# Nanobody substitutions against an actinomycete RidA family protein

The target is a RidA family protein from Actinomycetes.

Target sequence: MAIERIDTDPSRAGELPYAPVVKIDAPATMYFLGGATALPLYHNHPHVPEECVLPDDIVEQTHRVMRNIQQVLDHLGLTWRNVVKTTEYITDIRDADLMHATMDEYYQGWTPAATMVAVNNLSAPGARFELDAVAMGPQT

Starting nanobody, numbered sequentially along the chain: EVQLVESGGGLVQAGGSLRLFCAASGFTVGDFLTAWLRQAPGKRREWVALITRKGNTYYADSVKDRFTISRDNAKNTVSLQMNSLKPEDTAIYFCARFSVEEDILWGQGTQVTVSS

Predicted starting complex, target first:
């Protein structure tokens, strides 16, 4: 299995917080990760108010989202380089640069192919960021 | 022991300047993203400035062009130069270390008070 970022202009790759293309050479196992907010990975449903208290700060929320996905990746024996596609949902587009700077501390030079959209609300009150991810690992 | 200790807060007149320091011990500050946040009475804590491990800097719109975050690896500190201070900048200022592998490490905070 080989996972490769492809840029149409490699000299400008550092300008993008996402990959224009991610190529996977099979065989591989595909994982579709559930969306993550800054809430703990596991919490009660229907929602219990004391479990749904979120920080107002986008940097802390992004950190918690990435930590939640890190737990999933660790469980699968995968790393962030195995994350090939994401959809980034935010509630305030002005947070985009801070969100990406925070995410970059986890990616450490890797960037999946990504789409970012701003939405009115997310899956929990006060959530400012939610990440949907697809990962690819060795064929099992 | 791993810790962050803030210093440099105080009382200052509007239009004045202060420099805050965040001293790290038990780890190398340049290996992590470090942020300054602040909390005014009765308000939520908000981010102010951050510096990534690669040295890229980012600022909240409310402080952009007035505040400068910097890192001194030799002294193992991160600092926040605050110029053209306004009464609205009055808050407890915290530094924090963000880590992929560990929980966020918070300093104890330092009070900044800007009088009109």
């Amino acid at each position: 299995m080989a996972i490769e970022r492809i840029d149409t202009d490699p000299s400008r790759a550092g300008e993008l917080p996402y990959a224009p293309v991610v190529k996977i050479d099979a065989p591989a196992t595909m994982y579709f990760l559930g969306g993550a907010t800054a809430l703990p990975l596991y919490h009660n449903h229907p929602h219990v108010p004391e479990e749904c208290v979120l920080p107002d700060d986008i940097v802390e929320q992004t950190h918690r989202v990435m930590r939640n996905i890190q737990q999933v990746l660790d469980h699968l024996g995968l790393t962030w380089r195995n994350v090939v596609k994401t959809t980034e949902y935010i509630t305030d587009i002005r947070d985009a640069d801070l969100m990406h700077a925070t995410m970059d501390e986890y990616y450490q030079g890797w960037t999946p192919a990504a789409t970012m959209v701003a939405v009115n609300n997310l899956s929990a009150p006060g959530a400012r960021f939610e990440l949907d991810a697809v990962a690819m690992g060795p064929q099992t | 022991e791993v810790q962050l200790v803030e210093s440099g807060g105080g009382l200052v007149q509007a239009g004045g300047s202060l420099r805050l320091f965040c001293a790290a011990s038990g780890f190398t500050v340049g290996d992590f993203l470090t942020a300054w946040l602040r909390q005014a009475p009765g308000k939520r804590r908000e981010w102010v400035a951050l510096i990534t491990r690669k040295g890229n800097t980012y600022y909240a719109d409310s402080v952009k062009d007035r505040f400068t975050i910097s890192r001194d690896n030799a002294k193992n500190t991160v600092s926040l130069q605050m110029n053209s201070l306004k009464p609205e900048d009055t808050a407890i200022y915290f530094c924090a270390r963000f880590s992929v592998e560990e929980d966020i490490l918070w300093g104890q905070g330092t009070q900044v008070t800007v009088s009109s």

Nothing here has been tested at the bench: every structure and every effect on binding is a model's prediction.

Variant 1. The substitution is L to I at position 50, in the nanobody's CDR2. The starting design has no reliable placement on the target, so no contacts can be assigned to the leucine. The result is a predicted loss. The isoleucine version cannot be placed reliably either, leaving no interface to explain the difference. The starting design remains the incumbent, the best design so far.

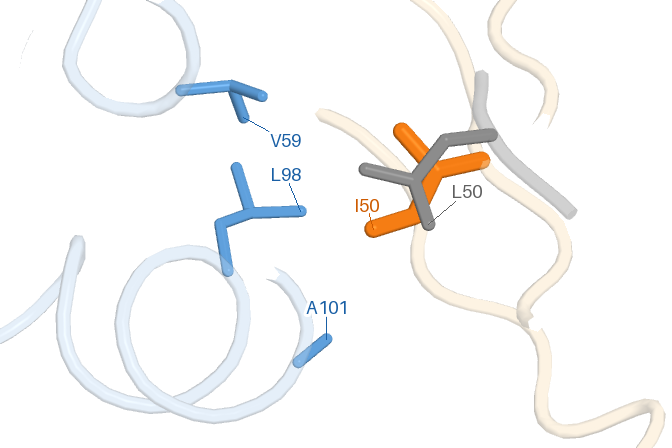
L to I at position 50, with the old side chain in gray, the new one in orange, and target residues V59, L98 and A101 in blue. Here and below, any dashes link polar atoms that lie close in one sampled model; the description keeps to bonds found in a majority of the models.

Variant 2. Three substitutions come together: L to F at position 50 and, in CDR3, F to L at position 98 and S to D at position 99. None of the old residues has a known partner, since the incumbent's placement is uncertain. The combination is predicted to strengthen binding, and it becomes the incumbent. A defined complex now appears. The nanobody's F50 lies against target D97, L98 and A101, a helical patch whose leucine and alanine offer nonpolar surface to a flat ring. The nanobody's own L98 fits against target H63, T102 and E105, while D99 only grazes H63. The two hydrophobic side chains plausibly anchor the complex, but this comparison cannot divide the credit among the three changes.

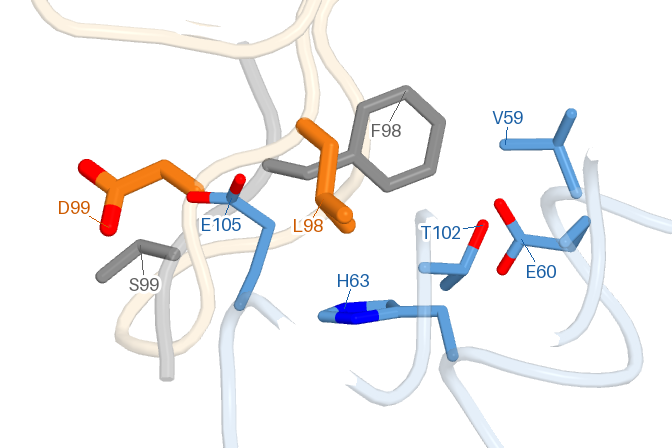
F to L at position 98 and S to D at position 99, shown with target V59, E60, H63, T102 and E105.

Variant 3. The change is V to H at position 100, in CDR3, where the valine rests against target E105 and Y106. It brings a large predicted loss, and the incumbent stays. The nanobody no longer settles into a dependable position. Histidine is larger and more polar than valine, so a likely reading is that the surface beside the target's tyrosine suits a compact, nonpolar side chain.

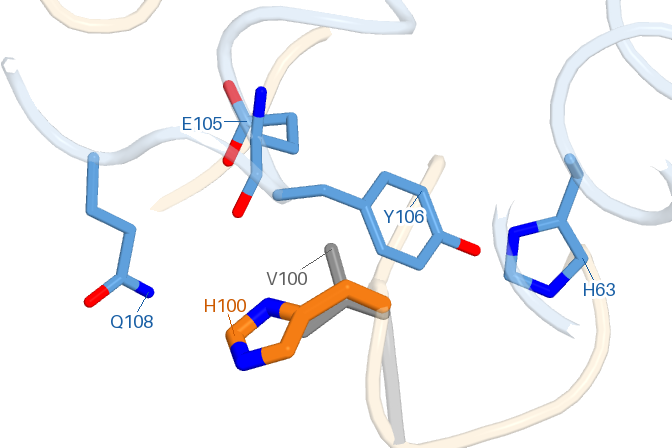
V to H at position 100, shown with target H63, E105, Y106 and Q108.

Variant 4. Next is E to W at position 101, a CDR3 glutamate in marginal contact with target R67. This is predicted to weaken binding sharply, so E101 is kept. The modelled complex becomes uncertain. So light a contact hardly accounts for the size of the effect, though removing a negative charge near an arginine, or forcing a bulky ring into the loop, could contribute.

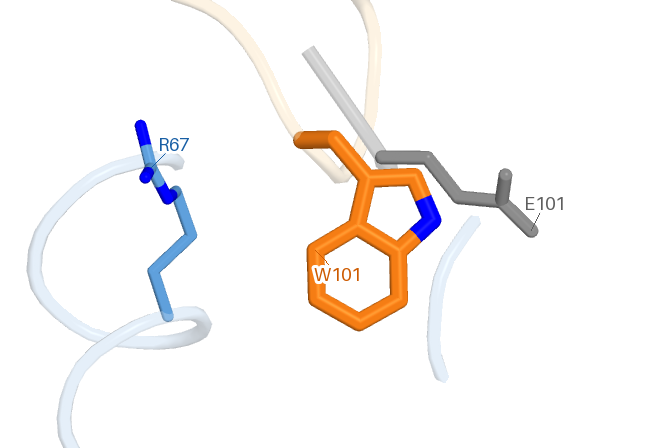
E to W at position 101, shown with target R67.

Variant 5. This variant combines L to M at position 33, L to N at position 98 and I to T at position 104. In the incumbent, L33 of CDR1 touches target A101 and E105, the nanobody's L98 meets target H63, T102 and E105, and I104 of CDR3 leans on target E60 and H63. Together the changes are predicted to destabilize the complex severely, and none is carried forward. No trustworthy binding arrangement remains. Two hydrophobic contact residues become smaller and polar at once, which probably costs packing against the target's helices, although no single substitution can be blamed.

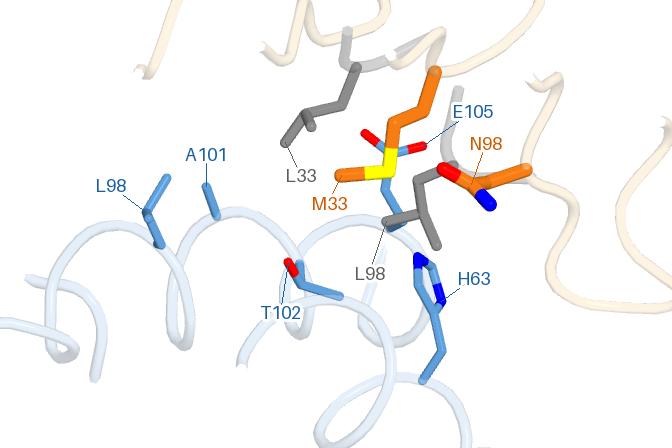
L to M at position 33 and L to N at position 98, shown with target H63, L98, A101, T102 and E105.

Variant 6. The substitution is R to Y at position 53, in CDR2, where the arginine lies against target E105. The outcome is a predicted loss, and the incumbent is unchanged. With tyrosine, the docking is no longer well defined. A flexible, positively charged side chain complements a glutamate in a way that a neutral ring cannot, which may be why arginine fares better.

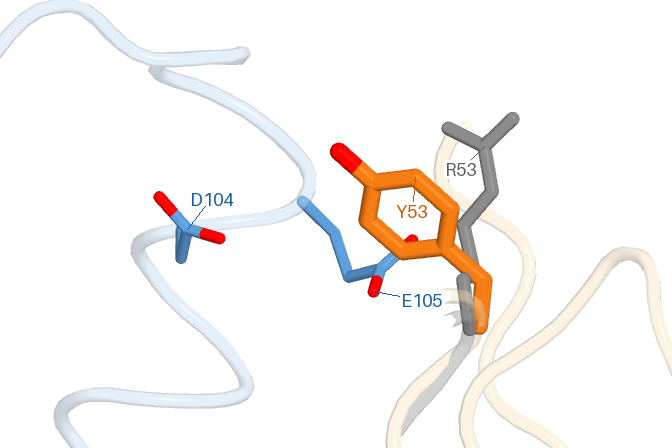
R to Y at position 53, shown with target D104 and E105.

Variant 7. The change is Y to N at position 59, a CDR2 residue with no consistent contact with the target. It is predicted to stabilize the complex, and the variant becomes the incumbent. The asparagine has no consistent partner either, but contacts appear elsewhere: the nanobody's A35 meets target L98, its R44 forms a salt bridge with target D95, and its R45 rests on target D57. The benefit therefore seems indirect, perhaps a small shift in how the nanobody sits. The contacts do not show how position 59 would cause that.

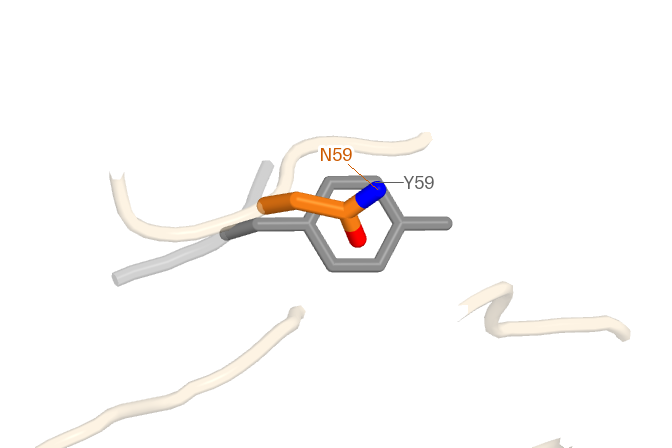
Y to N at position 59, with no target residue near enough to be drawn.

Variant 8. Here the substitution is F to W at position 50, where the phenylalanine spans target D97, L98 and A101. A predicted loss follows, so F50 stays. The tryptophan reaches only target L98, and the surrounding interface rearranges. The nanobody's R44 gains contact with target D56, and its W47 touches and hydrogen bonds to target D57. Meanwhile its A35 leaves target L98, its L37 leaves target D57, and its R44 loses a salt bridge with target D92. The larger ring appears to fit this patch less well and to displace its neighbors.

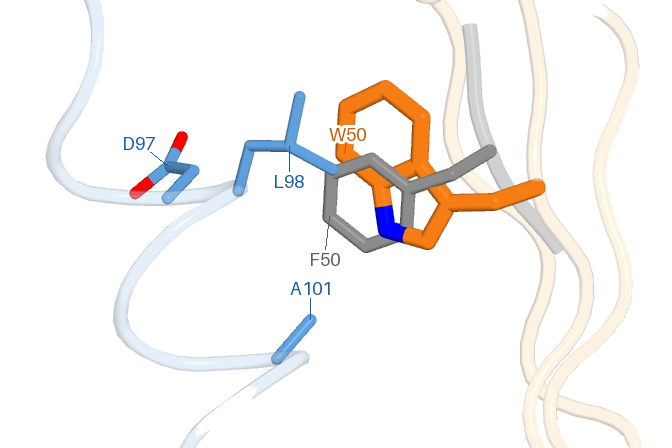
F to W at position 50, shown with target D97, L98 and A101.

Variant 9. The substitution is D to S at position 99, restoring the starting residue where the aspartate just brushes target H63. Binding is predicted to weaken greatly, and D99 is retained. The serine version has no convincing placement. Because this undoes one part of variant 2 alone, it shows that the aspartate matters in the incumbent. Its slight contact does not explain why; it may help shape CDR3 so that the neighboring side chains face the target.

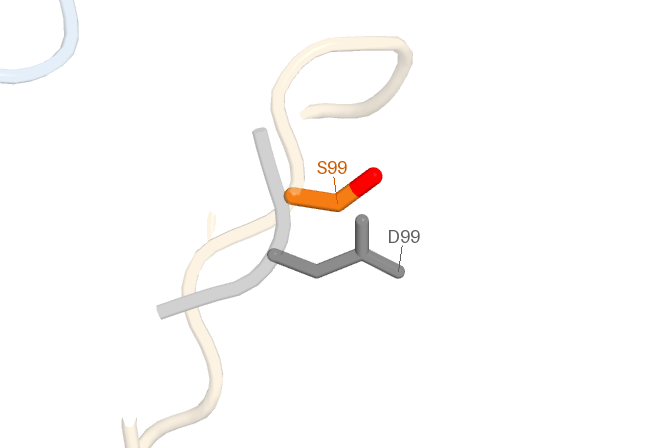
D to S at position 99, with no target residue within drawing range.

Variant 10. The change is Y to R at position 58, in CDR2, where the tyrosine has no lasting contact with the target. This gives a large predicted gain and a new incumbent. The arginine lies along target D97 and forms a salt bridge with it. Its length and positive charge probably let a previously idle position reach an acidic residue right beside the patch that the nanobody's F50 covers.

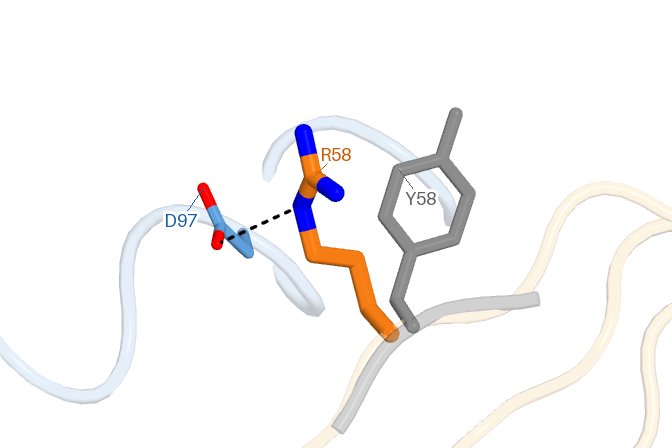
Y to R at position 58, shown with target D97.

Variant 11. Three CDR3 residues change: D to Q at position 99, V to N at position 100 and E to Q at position 102. In the incumbent, D99 skims target H63, V100 sits against target E105 and Y106 while making a backbone hydrogen bond to target R67, and E102 makes one to H63. The set is predicted to destabilize the complex markedly and is dropped. The nanobody's position becomes unclear. Backbone bonds do not require a particular side chain, but removing two negative charges and a nonpolar contact could unsettle the loop that presents them. This agrees with variants 3 and 9 without singling out a cause.

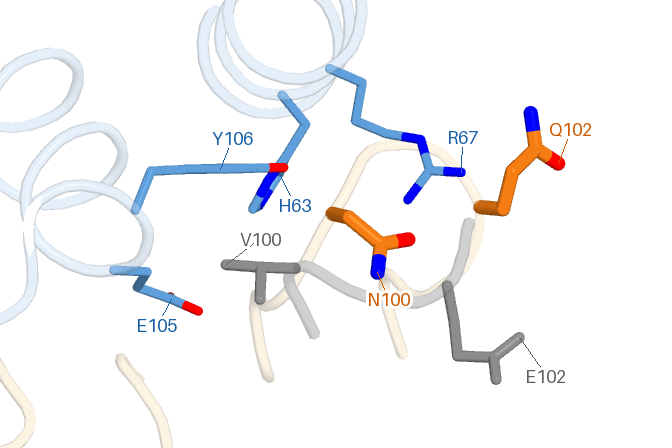
V to N at position 100 and E to Q at position 102, shown with target H63, R67, E105 and Y106.

Variant 12. The substitutions are V to P at position 100, E to P at position 101 and I to F at position 104. The nanobody's V100 and E101 both make backbone hydrogen bonds to target R67, V100 also touches target E105 and Y106, and I104 contacts target E60 and H63. The predicted loss is large, and the incumbent stands. No dependable complex is modelled. Consecutive prolines restrict the backbone and may turn it away from R67, while phenylalanine may crowd the isoleucine's site. These effects cannot be separated here.

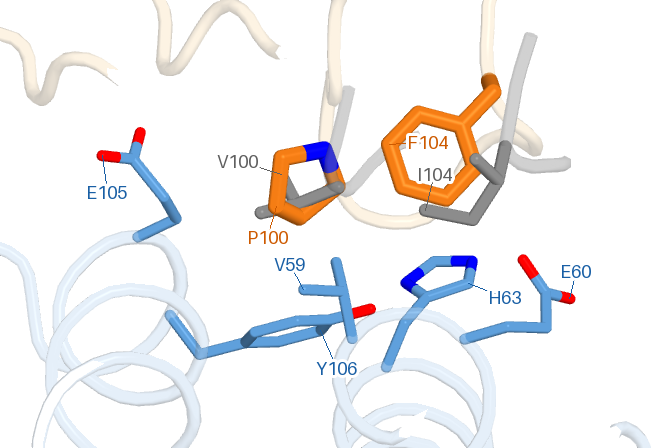
V to P at position 100 and I to F at position 104, shown with target V59, E60, H63, E105 and Y106.

Variant 13. A single substitution, I to Q at position 104, alters the side chain lying against target E60 and H63. It is predicted to weaken binding substantially, so I104 stays. The binding arrangement is again unresolved. Although both target partners are polar, the isoleucine probably uses the glutamate's carbon chain and the histidine's ring as packing surfaces. A branched aliphatic side chain seems to suit them, consistent with the combinations that carried threonine or phenylalanine here.

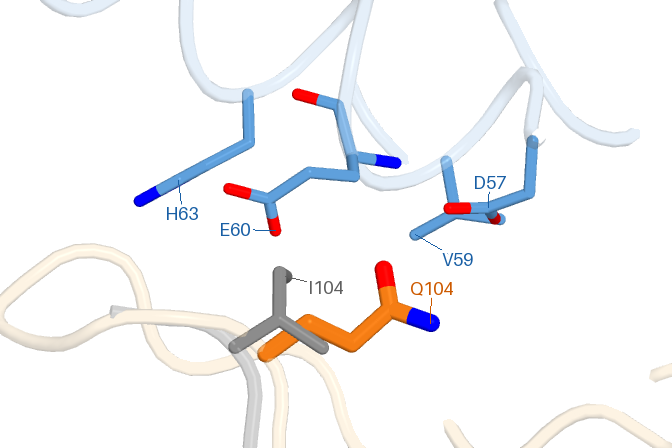
I to Q at position 104, shown with target D57, V59, E60 and H63.

Variant 14. This variant makes R to N at position 58, L to N at position 98 and V to L at position 100. The old arginine pairs with target D97, the old leucine contacts target H63, T102 and E105, and the old valine meets target E105 and Y106, with its backbone bonded to R67. The result is a large predicted loss, leaving the incumbent in place. The nanobody cannot be positioned with any assurance. Asparagine cannot form the salt bridge at 58 and offers little nonpolar surface at 98. Either could suffice, so this says little about leucine at 100.

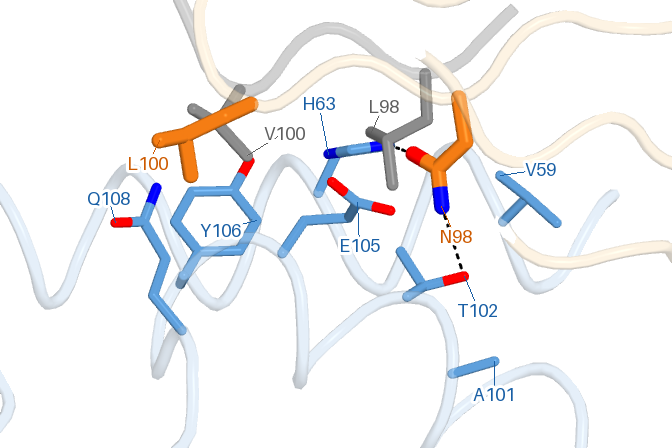
V to L at position 100 and L to N at position 98, shown with target V59, H63, A101, T102, E105, Y106 and Q108.

Variant 15. The changes are L to M at position 33, F to L at position 50 and E to N at position 101. Beforehand, L33 touches target A101 and E105, F50 covers target D97, L98 and A101, and the nanobody's E101 makes a backbone hydrogen bond to target R67. The trio is predicted to destabilize the complex considerably and is not adopted. A complex is still modelled, with a thinner interface: M33 keeps only target E105, L50 keeps only A101, and N101 scarcely reaches R67. The nanobody's A35 and L37 also lose target L98 and V59 respectively, and its Q39 loses a hydrogen bond to target D56. Poorer coverage around target L98 and A101 may loosen the whole face, though each substitution's share is unknown.

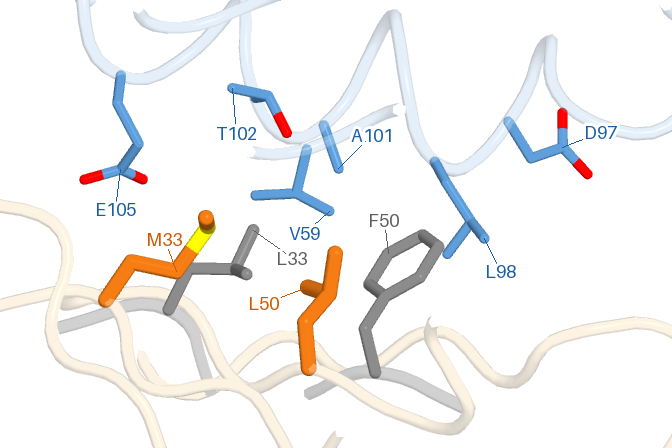
L to M at position 33 and F to L at position 50, shown with target V59, D97, L98, A101, T102 and E105.

Variant 16. Three starting residues return: R to Y at position 58, N to Y at position 59 and L to F at position 98. In the incumbent, R58 forms the salt bridge with target D97, N59 has no regular partner, and the nanobody's L98 sits among target H63, T102 and E105. This is a large predicted loss, and the incumbent holds. The complex loses its definition. Undoing variants 7 and 10 probably explains part of the drop. The sequence also differs from variant 2, which does dock in a defined way, only at position 98, suggesting that phenylalanine is too bulky or rigid for that site.

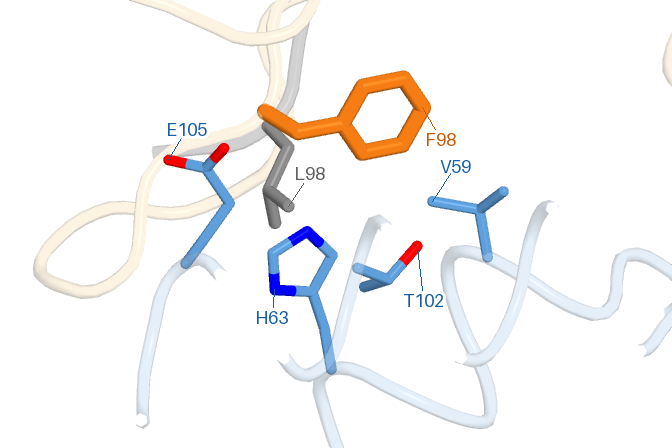
L to F at position 98, shown with target V59, H63, T102 and E105.

The best design overall is variant 10, which carries F50, R58, N59, L98 and D99. It represents a large predicted gain over the start, and its interface is modelled with confidence.

Final sequence: EVQLVESGGGLVQAGGSLRLFCAASGFTVGDFLTAWLRQAPGKRREWVAFITRKGNTRNADSVKDRFTISRDNAKNTVSLQMNSLKPEDTAIYFCARLDVEEDILWGQGTQVTVSS

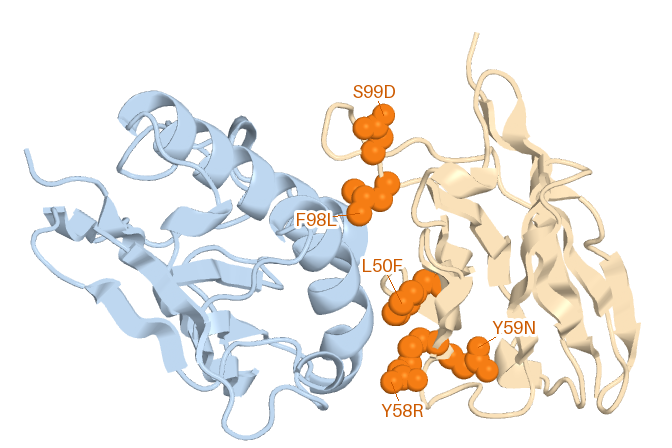
The whole final complex, with the target in pale blue, the nanobody in pale orange, and side chains that differ from the start as orange spheres.

Against this target, the predictions favor well-fitted hydrophobic side chains on the helical surface, with positive charges at its acidic residues. On the nanobody, position 50 does best with phenylalanine over target D97, L98 and A101, supported by L33 and A35. In CDR3, the preference is for aliphatic residues: leucine at 98 against target H63, T102 and E105, valine at 100 beside target Y106, and isoleucine at 104 against target E60 and H63. Arginines at 53 and 58 form salt bridges with target E105 and D97 respectively. The backbone at 100 to 102 hydrogen bonds to target R67 and H63, and the predictions favor keeping D99 and E101 in that loop. They also prefer asparagine to tyrosine at 59, for no reason the direct contacts reveal.

The framework carries part of the modelled interface too. The nanobody's L37, Q39, R45 and W106 engage the target between D56 and E60, and its W47 meets target R94, D97 and L98. Its R44 lies close to the like-charged target R128, a possible liability. None of these positions is varied, so their preferences are untested.

The predictions argue against tryptophan at 50 or 101, phenylalanine at 98, polar replacements at 100 and 104, serine at 99, and tyrosine in place of either interface arginine in CDR2. Prolines in CDR3 and asparagine at 98 also look unfavorable, though they appear only in combination with other substitutions.